Fitting a nanobody to a helical face of a bacterial nucleotidyltransferase domain

A surface made of small side chains offers a binder little to grip. On this bacterial nucleotidyltransferase domain-containing protein, the site spans two helical stretches and their adjoining loops, where alanine, serine and isoleucine lie among charged residues. A binder must cover the nonpolar patches while accommodating the charges and exposed backbone around them.

Target sequence: MIDLDEKHFEQIRSILEAIVPGARVLAFGSRVSGKAGKYSDLDLAVDAGRKLSLSELGRLKEAFSESDLPFLVDVIDWNDTEDYFRRIIAAKAVEIRSPTGLKHVSSSG

Starting nanobody: QVQLQESGGGLVQAGGSLRLSCAASGTLEFVLFMGWYRQAPGKEREFVAAIFFDGGTNYADSVKGRFTISRDNAKNTVYLQMNSLKPEDTAVYYCAVLLVDEDTGRLVMYWGQGTQVTVSS

Co-folded model of the target and the binder:
């Protein structure tokens, strides 16, 4: 479960769907570990099954860095991330969007 | 201060076509994208299509090849041409825009009230 206001979650999800439709999105960091403060960043890994284009990444960064959200949304490209870091993320990440349906991320997978 | 009004919904037989329009009133400056989302009864709102300020477009897989989003900048209007409609396309269709709020300088997402599309078999 993500420590995140539903209104903010809906805005984030709507933006992600417009910019990277069909991508799997994983939340990680303090907001899924139970250590979030009021202004804690939201860390997202976007998995489109390929590296994101410069245009896609630029749209994501602009949409979130200038947003009216009361916290920063940091986005990384899952498919342009080192293997060791992907394993760290996957160990505790929560899937917030799935290509085939919404499910929590499974570590046994 | 942006208000969005959808129009063009209605009842259509499967295989038919409809064109939705979304007219924006108020100040439309520094728009990142305009788009369409839909919500069927008992389901979450889902993405349909978006058009970005540079003219680029994205579509949900379920509508790709059948729906086309376009924009008329002179009229501050975005369109969704829906061809080869299926009963699964039945939903309330919402227009949305992500743009800079002049007062705060921040990006804000605005939504229309929705227009019903019903596709009968």
């Amino acid at each position: 479960m993500i420590d995140l206001d539903e209104k903010h979650f809906e805005q984030i999800r709507s933006i992600l769907e417009a910019i990277v439709p069909g991508a799997r999105v994983l939340a990680f960091g303090s907001r899924v570990s139970g250590k979030a403060g009021k202004y804690s960043d939201l860390d997202l890994a976007v998995d489109a099954g390929r590296k994101l284009s410069l245009s896609e990444l630029g749209r994501l960064k602009e949409a979130f860095s200038e947003s009216d959200l009361p916290f920063l949304v940091d986005v990384i490209d899952w498919n342009d991330t080192e293997d060791y870091f992907r394993r760290i993320i996957a160990a505790k990440a929560v899937e917030i969007r799935s290509p085939t349906g919404l499910k929590h991320v499974s570590s046994s997978g | 201060q942006v208000q969005l009004q959808e129009s063009g919904g209605g009842l259509v037989q499967a295989g038919g076509s409809l064109r939705l329009s979304c007219a924006a009133s108020g100040t439309l400056e520094f728009v990142l994208f305009m788009g369409w989302y839909r919500q069927a009864p008992g389901k979450e709102r889902e993405f349909v299509a978006a058009i970005f300020f540079d003219g680029g477009t994205n579509y949900a897989d379920s509508v790709k090849g059948r729906f086309t989003i376009s924009r008329d900048n002179a009229k501050n209007t975005v369109y969704l041409q829906m061809n080869s409609l299926k009963p699964e396309d039945t939903a309330v269709y919402y227009c949305a825009v992500l743009l800079v709020d002049e007062d705060t300088g921040r990006l804000v997402m605005y939504w229309g009230q929705g227009t019903q599309v019903t596709v009968s078999s």

Both chains are numbered sequentially, so nanobody positions follow no antibody numbering scheme. All structures and effects on binding here are computed, not measured. Each mutant is built from and compared with the current lead, initially the starting nanobody, and every edit is to the binder.

1. Provided L98I is present in CDR3, the binder's hold is predicted to loosen greatly. Leucine lies against target I15 and A63, whereas isoleucine reaches only I15. Binder F52 picks up target A18, but R106, V108 and W111 all lose packing. The side chains are isomers, which suggests a problem of shape: branching next to the backbone may fit poorly here.

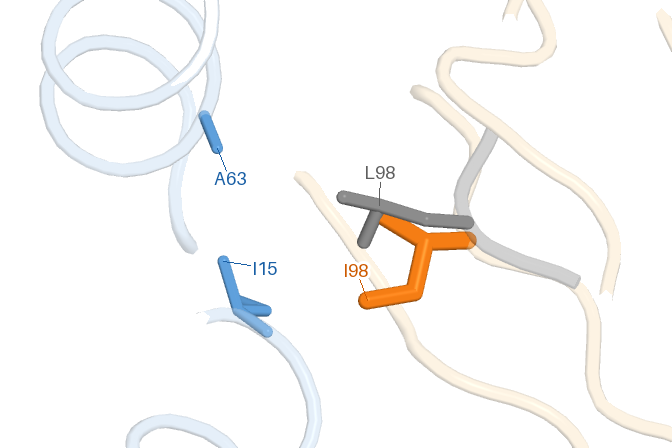
L98I beside target I15 and A63, with the old side chain gray, the new one orange and the target's residues blue. Dashes in these pictures mark polar contacts in a single prediction; the description keeps to bonds found in a majority of the models.

2. The CDR3 pair R106H and L107N appears to leave predicted binding about the same. Histidine stays against target S67 and D68 but lacks arginine's hydrogen bond to the S67 backbone. Asparagine trades leucine's packing on target A63 for hydrogen bonds to the E62 and A63 backbone. Main-chain pairing with target E66 and D68 survives, perhaps explaining the tolerance. Neither edit is kept.

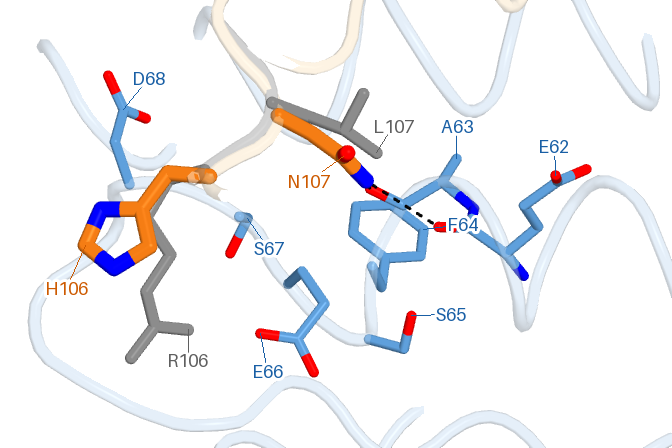
R106H and L107N along the target stretch from E62 to D68.

3. For F52W with D54G, both in CDR2, predicted affinity falls far below that of the current lead. F52 had rested on target I19 and R59, while D54 formed a salt bridge with R59. The mutant has no reliable placement on the target, so the larger ring, the lost charge or both could be responsible.

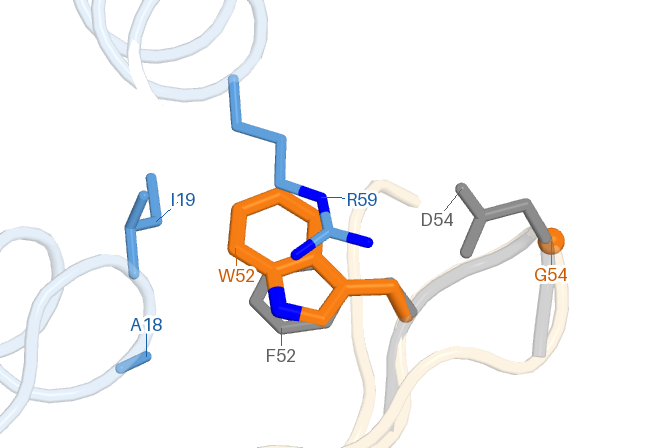
F52W and D54G, laid onto the earlier pose, near target A18, I19 and R59.

4. Think of G56D in CDR2 with V108Y in CDR3 as a large downgrade to predicted binding. G56 only grazes target R59, and V108 lies against target D68. An aspartate near an arginine might seem attractive, but no dependable complex emerges. Both edits add bulk, and the original contacts do not reveal which is at fault.

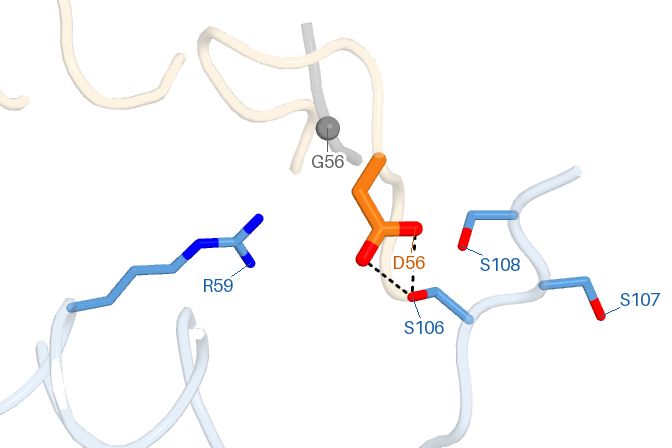
G56D with target R59 and the target's serines 106 to 108.

5. With L107Y in CDR3, the modelled complex seems more tightly bound. Tyrosine preserves the main-chain pairing with target E66 and D68 and the packing on E66. It gives up A63 but lies against target E62 and hydrogen-bonds to it. A ring tipped with a hydroxyl plausibly suits glutamate, which has a nonpolar stem and a polar end. This mutant becomes the current lead.

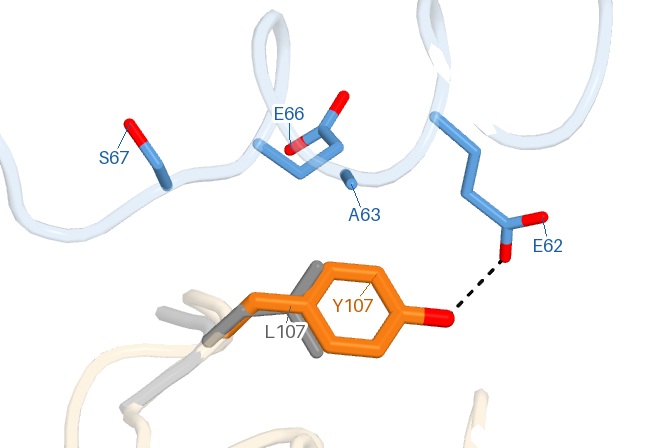
L107Y among target E62, A63, E66 and S67.

6. Provided L32F in CDR1 and M109F in CDR3 are both present, the hold is expected to tighten. Position 32 moves from target A63 to R59 and E62. Methionine 109 touched only target S14, while phenylalanine spreads across Q11, S14 and I15. Binder F52 also gains target A18. Broad rings may cover these helices better, although their contributions cannot be separated. Both edits enter the current lead.

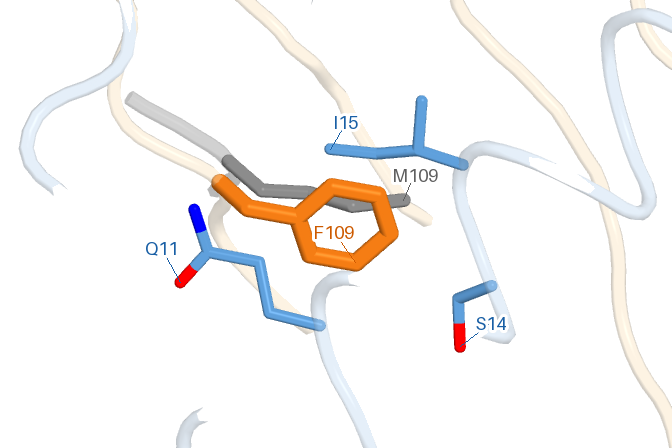
M109F against target Q11, S14 and I15.

7. R106L, in CDR3, appears to have little effect on predicted binding. In the current lead, arginine simply rests on target S67 and D68. Leucine does likewise and adds E66, so the positive charge seems dispensable despite the acidic neighbours. R106 stays.

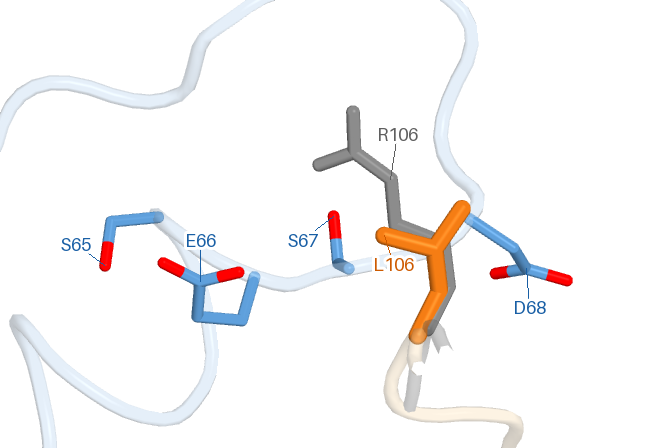
R106L beside target S65, E66, S67 and D68.

8. For the CDR3 reversion Y107L, computed affinity is roughly retained. Leucine loses the packing and hydrogen bond with target E62 but recovers A63, which binder F32 now also touches. Main-chain pairing persists. Tyrosine's earlier advantage thus seems to depend on context, perhaps because F32 now covers E62 as well. The current lead keeps Y107.

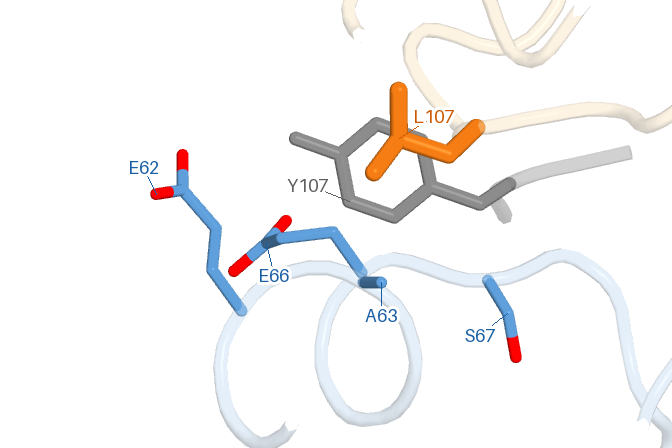
Y107L among target E62, A63, E66 and S67.

9. Think of D54G in CDR2 with Y107F in CDR3 as a downgrade to modelled binding. Glycine abandons the salt bridge to target R59. Phenylalanine keeps the main-chain pairing and lies on target E62, A63 and E66, but cannot make the hydrogen bond to E62. Binder L98 loses A63 as F32 gains it. Since leucine is tolerated at 107, the missing salt bridge is a plausible cause, though D54G is not tested alone.

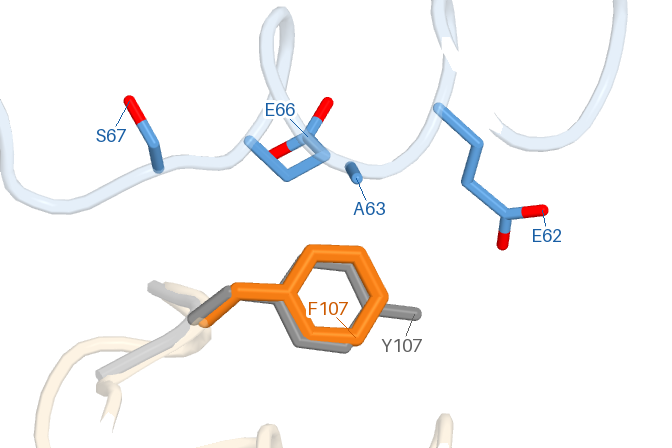
Y107F beside target E62, A63, E66 and S67.

10. With F33R in CDR1 and Y59F in CDR2, the predicted complex seems far more loosely bound. F33 had covered target A18, while Y59 only brushed target P21. No trustworthy pose is found. Placing a charge against a nonpolar patch could be costly, but a role for the lost hydroxyl cannot be excluded.

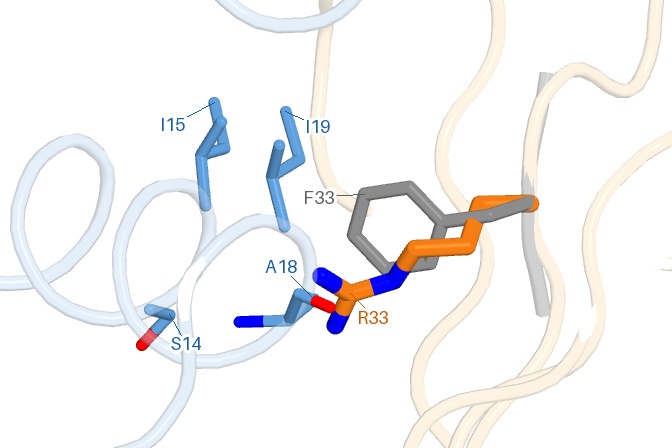
F33R, laid onto the earlier pose, near target S14, I15, A18 and I19.

11. Provided R106K is present in CDR3, the predicted hold stays about the same. Lysine lies against target S67 and D68 just as arginine does. Together with the histidine and leucine mutants, this suggests a permissive position at the rim. The current lead is unchanged.

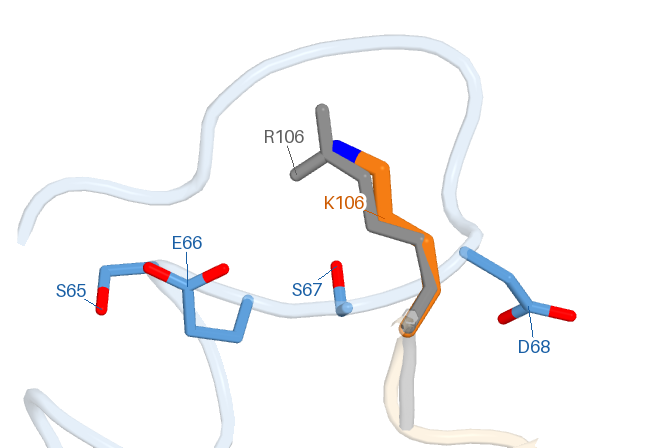
R106K beside target S65, E66, S67 and D68.

12. N58A, in CDR2, appears to impair predicted binding severely. Asparagine hydrogen-bonds to the backbone of target A18 and I19 and rests against P21. Alanine makes no lasting contact, and the binder shifts position. Backbone carbonyls at the end of a helix lack their usual partners, so the amide probably anchors the binder by satisfying them.

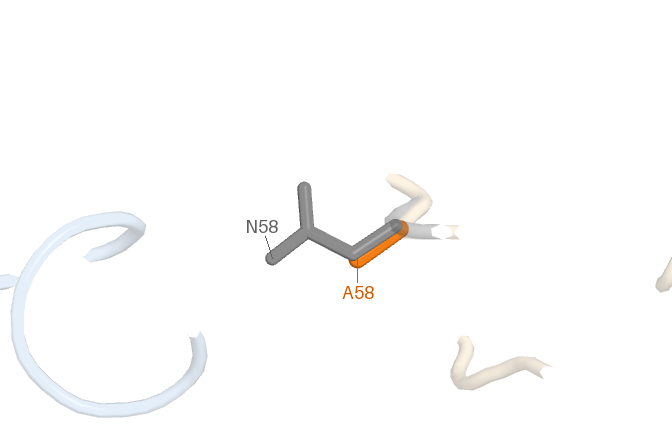
N58A, with the old binder laid onto the new pose and no target residue near enough to be drawn.

13. For N58A in CDR2 with F109K in CDR3, predicted affinity is greatly diminished. The edits remove both the amide that bonds to target A18 and I19 and the ring covering target Q11, S14 and I15. The mutant finds no convincing pose. Because N58A alone is so damaging in the model, little can be learned about lysine.

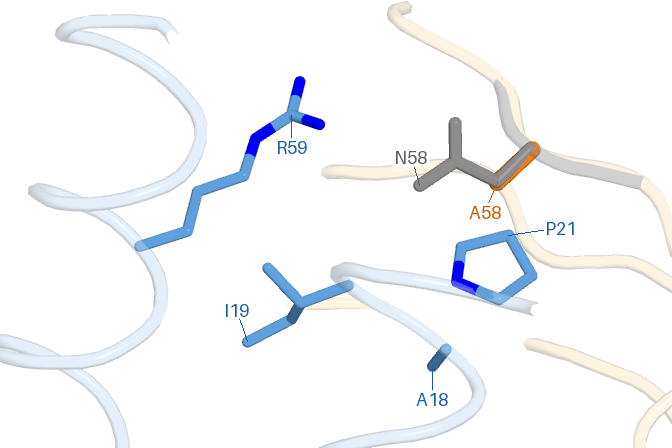
N58A, laid onto the earlier pose, near target A18, I19, P21 and R59.

14. Think of F33Y in CDR1 with L98V in CDR3 as a downgrade to expected binding. Tyrosine still covers target A18, but valine loses target A63 and scarcely reaches I15. A new salt bridge from binder E44 to target R13 does not make up the difference. The result echoes L98I, another early-branching side chain, although the added hydroxyl at 33 may also matter.

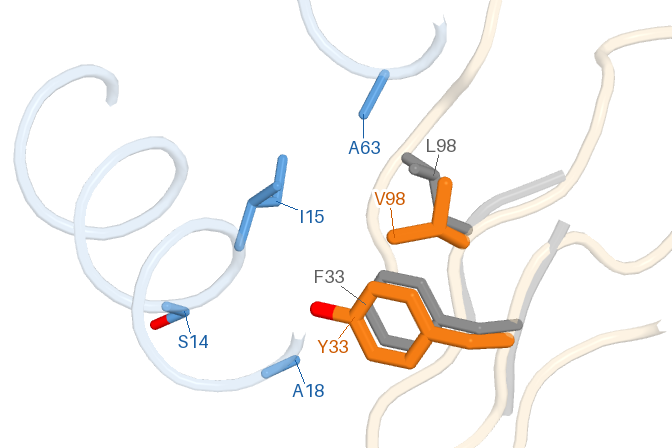
F33Y and L98V with target S14, I15, A18 and A63.

15. With A50G in CDR2 and F109Y in CDR3, the modelled complex seems more loosely bound. Glycine loses alanine's contact with target A18, while tyrosine retains Q11, S14 and I15. Binder F32 and Y107 gain target A63, and R106 bonds to the target S65 backbone, but L98 loses both I15 and A63. That loosened central packing may explain the decline, which cannot be assigned to either edit.

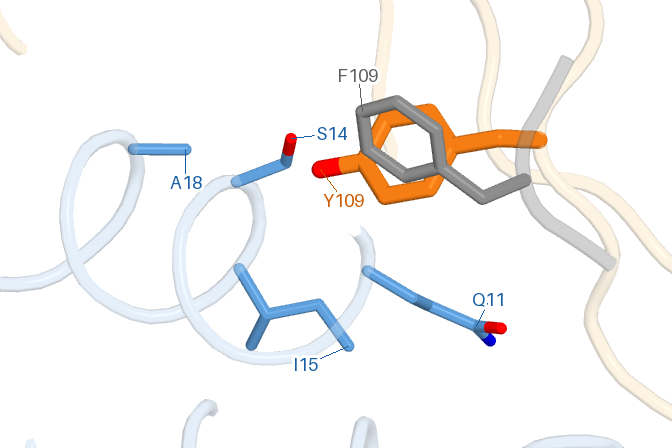
F109Y against target Q11, S14, I15 and A18.

16. Provided M34A in CDR1 and L98Y in CDR3 are both present, the hold is predicted to tighten. Tyrosine keeps leucine's packing on target I15 and A63 and adds a hydrogen bond to the A63 backbone. Binder F32 and Y107 also reach A63, and R106 bonds to the target S65 backbone, while A50 loses target A18. Tyrosine's combination of reach and polarity is a plausible explanation. Neither residue at 34 makes steady target contact, but an indirect contribution remains possible. Both edits are carried forward.

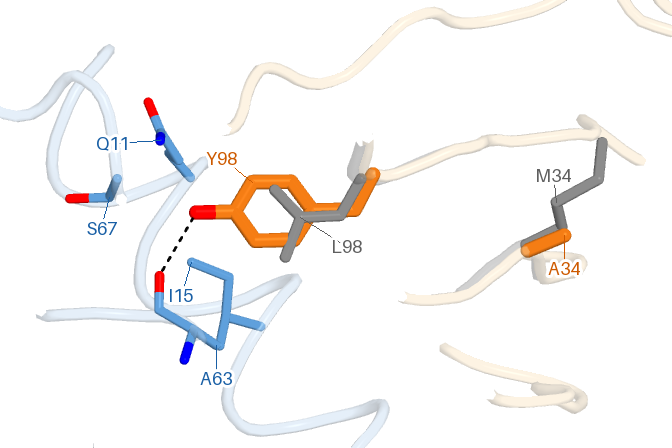
L98Y and M34A with target Q11, I15, A63 and S67.

This last mutant is the best design overall, carrying L32F, M34A, L98Y, L107Y and M109F. It is predicted to bind far better than the starting nanobody, through a confidently modelled interface.

Final nanobody: QVQLQESGGGLVQAGGSLRLSCAASGTLEFVFFAGWYRQAPGKEREFVAAIFFDGGTNYADSVKGRFTISRDNAKNTVYLQMNSLKPEDTAVYYCAVYLVDEDTGRYVFYWGQGTQVTVSS

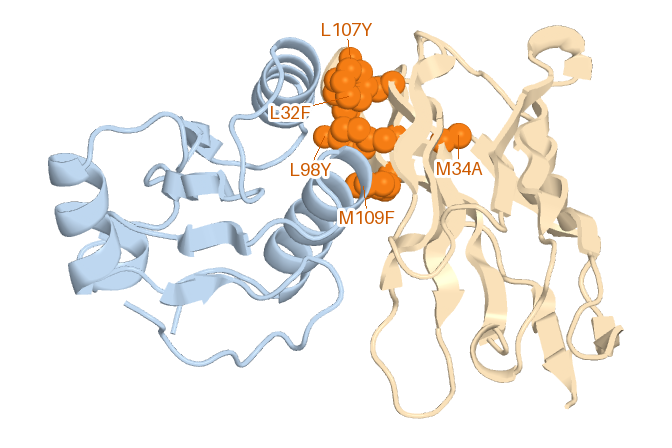
The final complex, with the target pale blue, the binder pale orange and the side chains that differ from the start shown as orange spheres.

The predictions favor broad coverage of this target's helices, secured by hydrogen bonds to its backbone. Binder N58 is the clearest anchor, with its amide directed at target A18 and I19. Position 98 should span target I15 and A63, as leucine does and as tyrosine does with an added hydrogen bond. Phenylalanines at 32 and 109 are favored as a pair, covering target R59 and E62 on one helix and Q11, S14 and I15 on the other.

Position 107 pairs with target E66 and D68 through its main chain and accepts tyrosine or leucine, while 106 tolerates varied side chains. The framework residues Y37, R45 and F47 contact the target from R13 to P21 but remain untested. On the evidence of paired edits, the predictions also favor keeping F33 and F52 over target A18 and I19, and D54 opposite target R59. They argue against removing the amide at 58 or placing early-branching side chains at 98 and, less certainly, against a charge at 33, glycine at 50, or added bulk at 52, 56 and 108.